Reading a minibinder interface on GDP-mannose 4,6-dehydratase

The surface the binder covers combines helices, short strands and their connecting loops. It belongs to GDP-mannose 4,6-dehydratase from Enterobacteriaceae, of which the sequence here may be a single domain. The binder has 94 residues, with three helices and a short strand.

Target: MSILVTGGAGYIGSHAILTLLQNGYDVISLDNYCNSSPKSLERVEEICLSKIKKLRGDIRDRHILKNIFSKYNVSTVMHFAGLKSVNESIKKPLEYYDTNLLGTLILLDEMQKANISNLIFSSSAVMTPIY

Starting binder: DKEPIKIVLKFLKENLGPGYPIYVPEVKSISEEQFEEGKKIRDEFVKEAEEDKEEDEEEQEKKAEKRMKRHEKALLKLLKKYSIDGFKSIEELN

This is the structural model for those sequences.
């Protein structure tokens, strides 16, 4: 069984993955790397001596979510993906709100279709940086 | 199995503070009507952000921070509405 972490290359996501790997869980990371780097995940792999299934993609892409849920036995989703910066909400408001609101709804819909019910969700309005 | 949730929540509480909500979708697919409701709310926030561009940069930032908090509340209300019967808070896991 595997854990899907969206925004896995971000600050919160990478630390969640570190904790999960240290407790023997298999992890899939989905990140579009808009505000992050795959190097954060490489560092986690080095620390844990474990591999992460690193996938690049956008949570609004139903095809990638369907492929993940059909290919892997996902038991839990930890949703940290989103645009968090005040500047992005001002300069790219459609992208900001579409990703954070509609992206979350799309993820939940695909989870339900795949009979996956365990979720951690990180609110974007907390304004907690995902570094 | 909720063990990985508990492990990560302990980490988040110890390092970032309490208050990350947990939403468990135990209900039906989100209908086209429900997606249209979400799109309408998105468009209202986008319209508000575009209207705020008439302000100077400092005022835009103040308004954006307030708007982002209102967006979070709107999103959480939608999640509750769409996740009938299975929606749980962090407190219900402890």
């Amino acid at each position: 069984m595997s854990i899907l972490v969206t925004g896995g290359a971000g600050y919160i996501g990478s630390h969640a993955i570190l904790t999960l790997l240290q407790n023997g869980y298999d992890v899939i990371s989905l990140d579009n790397y808009c505000n992050s780097s795959p190097k954060s995940l490489e560092r986690v792999e080095e620390i844990c001596l474990s591999k992460i299934k690193k996938l690049r993609g956008d949570i609004r892409d139903r095809h990638i979510l369907k492929n993940i849920f059909s290919k892997y036995n996902v038991s839990t989703v930890m949703h940290f993906a989103g645009l968090k910066s005040v500047n992005e909400s001002i300069k790219k408001p459609l992208e900001y709100y579409d990703t954070n609101l509609l992206g979350t709804l799309i993820l939940l819909d695909e989870m339900q279709k795949a009979n996956i019910s365990n979720l951690i969700f990180s609110s974007s309005a907390v304004m907690t940086p995902i570094y | 199995d909720k063990e990985p949730i508990k492990i990560v929540l302990k980490f988040l509480k110890e390092n970032l503070g309490p208050g990350y909500p947990i939403y468990v979708p135990e209900v039906k697919s989100i209908s086209e009507e429900q997606f249209e409701e979400g799109k309408k709310i998105r468009d209202e926030f986008v319209k508000e952000a575009e209207e705020d561009k008439e302000e100077d940069e400092e005022e835009q930032e103040k308004k954006a921070e307030k708007r982002m908090k209102r967006h979070e509340k709107a999103l959480l209300k939608l999640l509750k509405k769409y996740s009938i019967d299975g929606f749980k808070s962090i407190e219900e896991l402890n």

All structures and binding effects are computed estimates that only experiments could confirm. Each trial mutates the current lead, the best design so far, and is compared with it.

1. R42Y changes an arginine in the binder's second helix that lies against target Y97, D98 and L102 and forms a salt bridge with D98. In this variant, the interaction with the target is predicted to be greatly weakened. Tyrosine still hydrogen-bonds to D98 and trades L102 for L101, while binder D1 and K39 lose contacts. A neutral hydroxyl probably cannot replace the charge pairing.

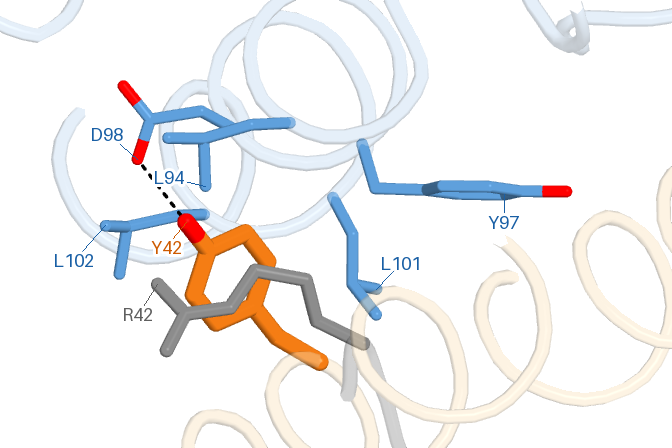
R42Y near target Y97, D98, L101 and L102, with the old side chain gray, the new one orange and target residues blue. Dashes in these pictures mark polar contacts in a single prediction; a bond that most other predictions lack is treated as absent in the text.

2. E72R reverses a charge in the third helix, where glutamate hydrogen-bonds to target S123 and touches A125. For E72R, predicted binding is steady, so the lead stays. Arginine rests on target S124 instead, and binder P25 and V27 gain contacts. The hydrogen bond seems dispensable, or those gains offset its loss.

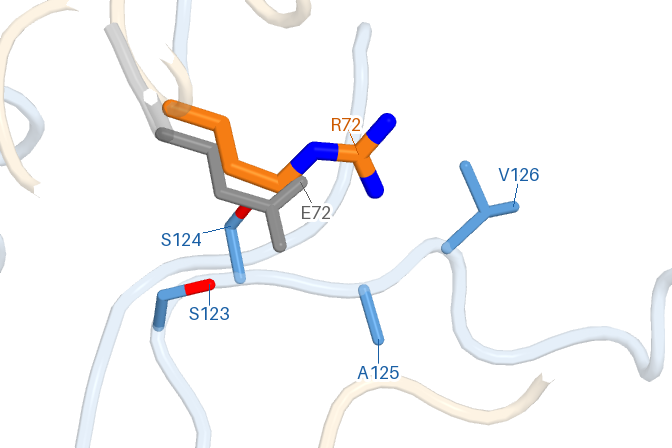
E72R beside target S123, S124, A125 and V126.

3. P25L replaces a proline in the binder's strand that sits against target L119. This variant's predicted binding is stronger, and it becomes the current lead. Leucine keeps the contact and adds a backbone hydrogen bond with L119; binder P21 gains one with target S123, though D1 loses its bond to target N118. Proline lacks an amide hydrogen, so replacing it likely lets the strands pair better.

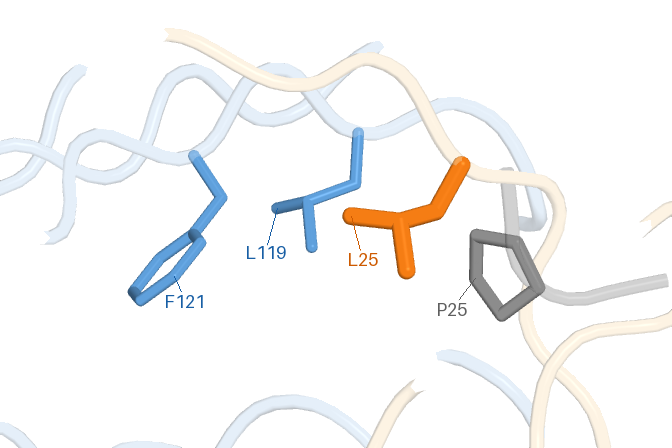
P25L near target L119 and F121, with the old binder laid onto the new pose.

4. R42Y returns, now in the P25L background, where arginine still contacts target Y97 and pairs with D98. The modelled interaction is again greatly weakened. Tyrosine touches both residues and hydrogen-bonds to D98, with no contact changes elsewhere. This points more directly to the missing salt bridge.

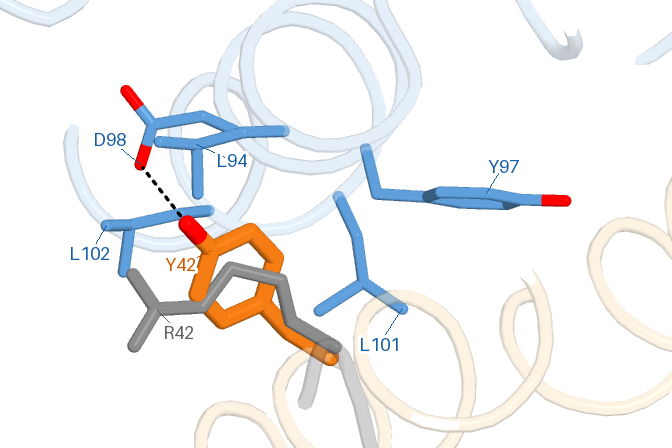
R42Y among target L94, Y97, D98, L101 and L102.

5. V8L enlarges a first-helix residue nestled against target L20, M78 and I120. For V8L, predicted binding is lower. Leucine exchanges L20 for A16, and binder I5, P21 and V27 lose contacts, including P21's backbone bond, although I7 and F35 gain some. The extra bulk may shift how the binder sits.

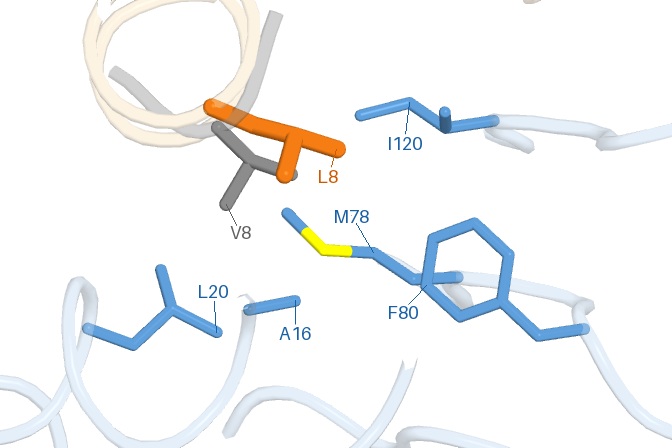
V8L among target A16, L20, M78 and I120.

6. H71F alters a third-helix histidine lying against target Y97, N100 and L101. Its computed binding is on par with the current lead's, and it is not kept. Phenylalanine meets the same neighbors, suggesting that a flat ring matters more here than histidine's polar nitrogens.

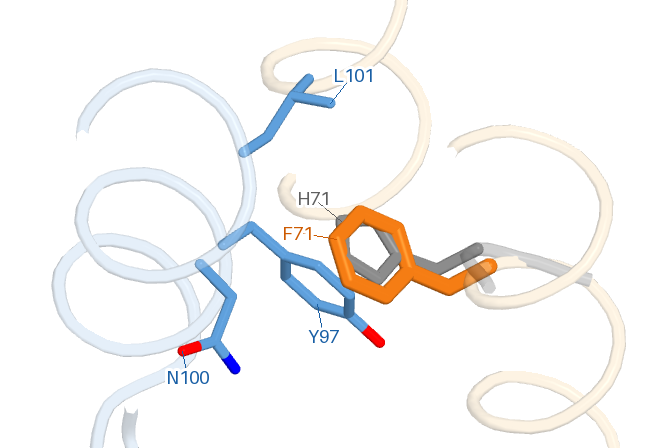
H71F beside target Y97, N100 and L101.

7. R67A shortens a third-helix arginine that both hydrogen-bonds to target Y97 and rests against it. In the R67A variant, the predicted interaction is weakened. Alanine only grazes Y97, so the likely cost is the loss of both the bond and the close packing.

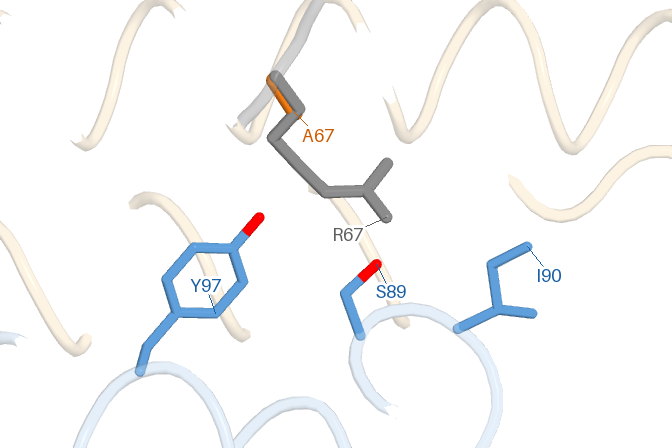
R67A near target S89, I90 and Y97.

8. N15M changes a first-helix asparagine that merely brushes target I130. For N15M, expected binding is steady, and the lead is unchanged. Methionine reaches target Y11 and H15, and binder L12 meets target F80. Why these added contacts bring no clear benefit is not apparent.

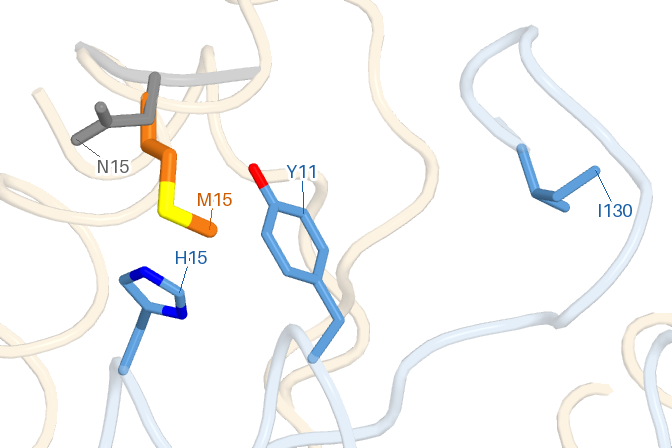
N15M near target Y11, H15 and I130.

9. L79P replaces a third-helix leucine seated against target T104, L108 and F121. Here the predicted binding is weaker than the current lead's. Proline keeps only faint contact with L108. It probably leaves a hydrophobic patch uncovered, and may also distort the helix.

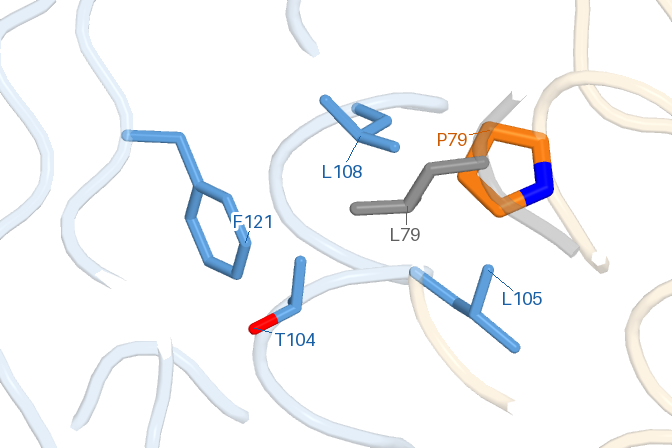
L79P beside target T104, L105, L108 and F121.

10. F35M alters a second-helix phenylalanine covering target L102, L105 and I106. In this variant, the modelled interaction is preserved, and the lead stands. Methionine retains L105 and I106 but not L102, while binder Y23 leaves target F121. A sizeable hydrophobic side chain seems sufficient, aromatic or not.

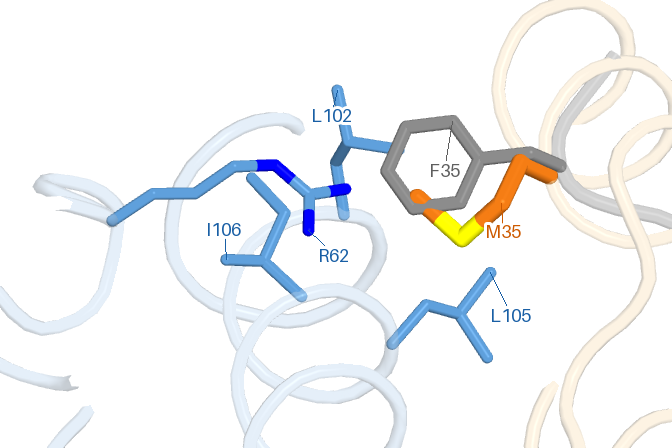
F35M near target L102, L105 and I106.

11. R67Y puts an aromatic ring in place of the arginine that bonds to and leans on target Y97. For R67Y, predicted binding is far lower. Tyrosine hardly reaches Y97, so bulk and a hydroxyl apparently do not reproduce arginine's grip. The contacts do not explain why it fares worse than alanine.

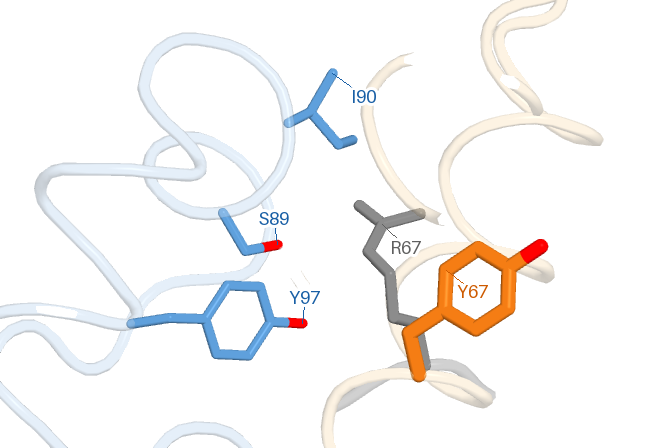
R67Y near target S89, I90 and Y97.

12. A49P changes a second-helix alanine that touches target P93. This variant's computed binding is much weaker than the current lead's. Proline makes no lasting target contact, binder I30 loses target D109, and binder V46 loses target Y97. Since proline interrupts helical hydrogen bonding, a disturbed helix could explain losses so far from the mutation.

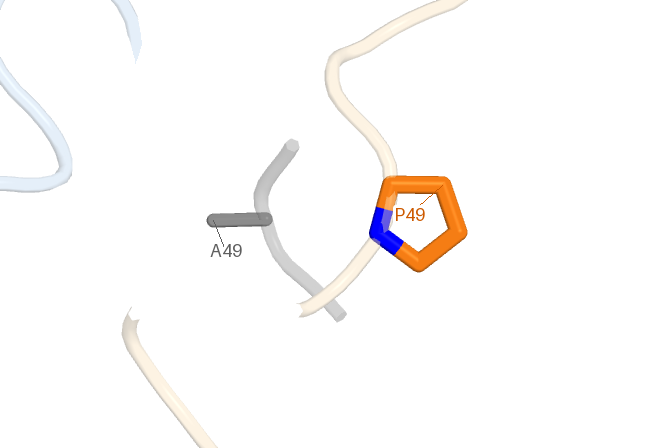
A49P with the old binder laid onto the new pose and no target residue close enough to draw.

13. R67V substitutes a short, branched side chain for the arginine hydrogen-bonded to target Y97. In the R67V variant, the interaction is predicted to be weakened. Valine makes only glancing contact with Y97, probably lacking both the reach and the hydrogen-bond donor required.

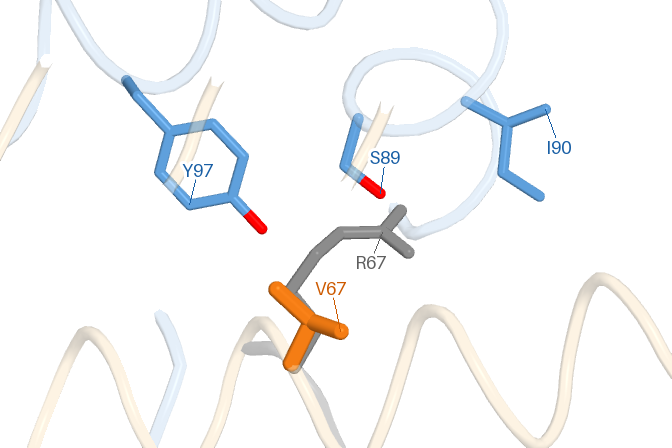
R67V near target S89, I90 and Y97.

14. A64K lengthens a third-helix alanine facing target I90. For A64K, predicted binding is lower. Lysine touches target V86 as well as I90, and binder K53 and V46 gain contacts, but binder E65 loses V86 and binder M68 loses target S89 and Y96. The long side chain may crowd its neighbors off the surface.

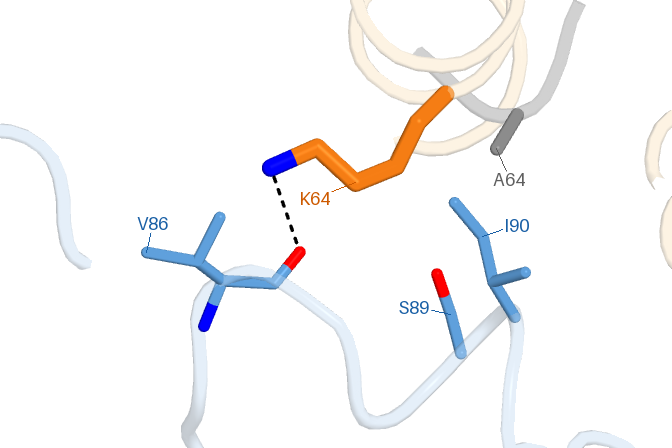
A64K beside target V86, S89 and I90.

15. L12K introduces a charge into the first helix, where leucine rests on target I12. Its modelled binding is weaker than the current lead's. Lysine finds no stable partner, and binder P4 and I5 lose contacts, though F11 and F35 gain some. A charged group is probably a poor match for this hydrophobic spot.

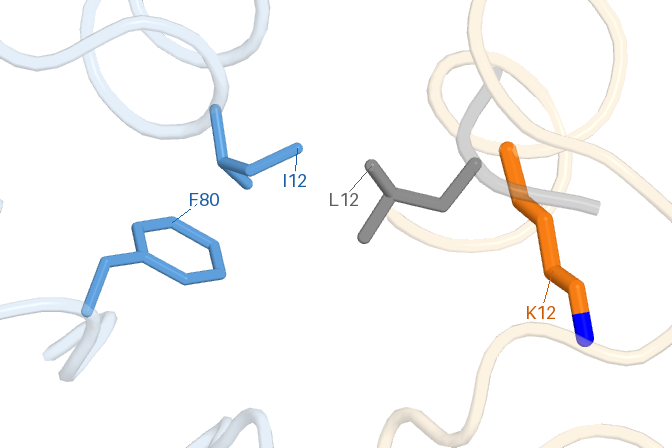
L12K near target I12 and F80.

16. R67H offers a polar ring in place of the arginine that holds target Y97. In this variant, the predicted interaction is weakened. Histidine can form hydrogen bonds, yet it scarcely meets Y97. Like alanine, valine and tyrosine, it seems unable to match arginine's long, flexible reach to that residue.

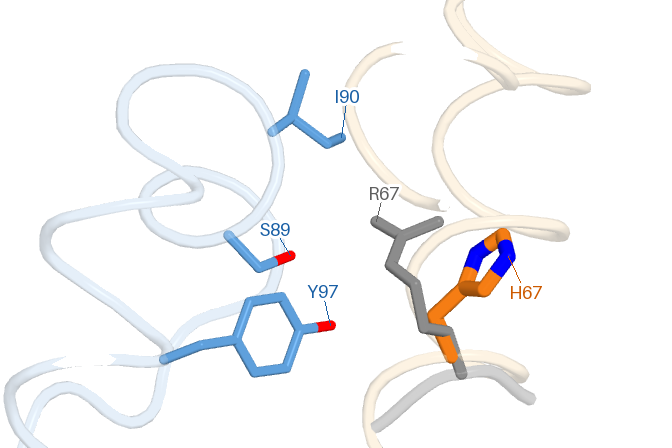
R67H near target S89, I90 and Y97.

17. F11K replaces a first-helix phenylalanine lying on target H15 and T19. For F11K, predicted binding is higher, and it becomes the current lead. Lysine hydrogen-bonds to target N23, and the binder's N-terminus resettles: K2 meets target G24 and Y25 and E3 forms a backbone bond with N23, while P4 and I5 give up earlier contacts. Unlike K12, this lysine finds a polar partner, which may explain the gain together with the rearrangement.

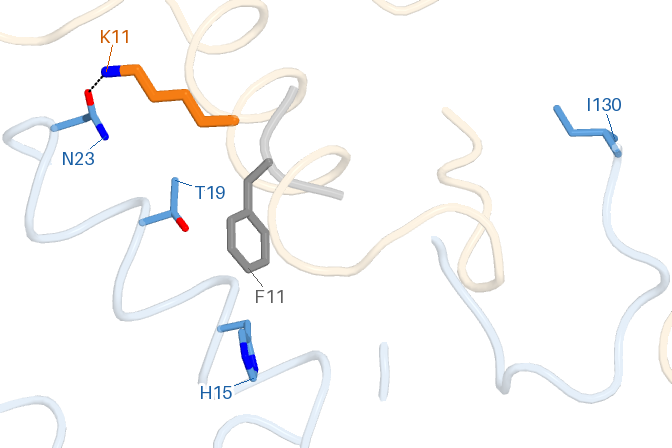
F11K near target H15, T19 and N23.

18. V46M lengthens a second-helix valine touching target L94 and Y97. This variant's expected binding is level with the current lead's, so it is not carried forward. Methionine adds target P93 just as binder E50 loses it, and binder S29 bonds to target Q112. The changes may roughly cancel.

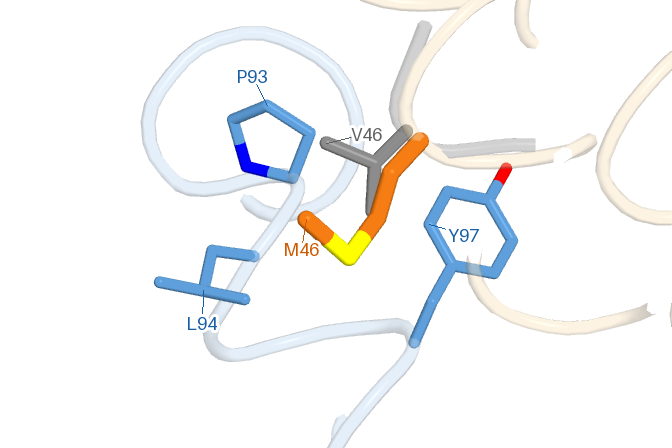
V46M beside target P93, L94 and Y97.

The best design overall is P25L+F11K, predicted to bind better than the starting binder, with a confidently modelled interface.

Final binder: DKEPIKIVLKKLKENLGPGYPIYVLEVKSISEEQFEEGKKIRDEFVKEAEEDKEEDEEEQEKKAEKRMKRHEKALLKLLKKYSIDGFKSIEELN

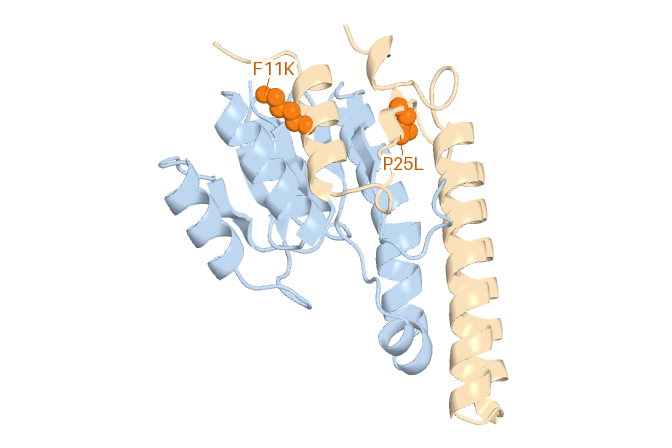
The whole final complex, with the target pale blue, the binder pale orange and the side chains that differ from the start as orange spheres.

For this target, the predictions favor keeping arginine at binder positions 42 and 67, the first paired with target D98 and the second bonded to target Y97. They also favor a strand residue with a free backbone amide at position 25, such as leucine opposite target L119, and lysine at position 11, within reach of target N23.

Around these polar anchors, the predictions favor hydrophobic side chains of fitting size: valine at binder position 8, leucine at 12 and 79, and alanine at 49 and 64, where the binder approaches target P93 and I90. There is more latitude at binder positions 15, 35, 46, 71 and 72, each of which accepts the one alternative tried. What the models disfavor is proline at the helical positions 49 and 79 or the strand position 25, lysine at 12, extra bulk at 8 or 64, and every tested replacement of the two arginines.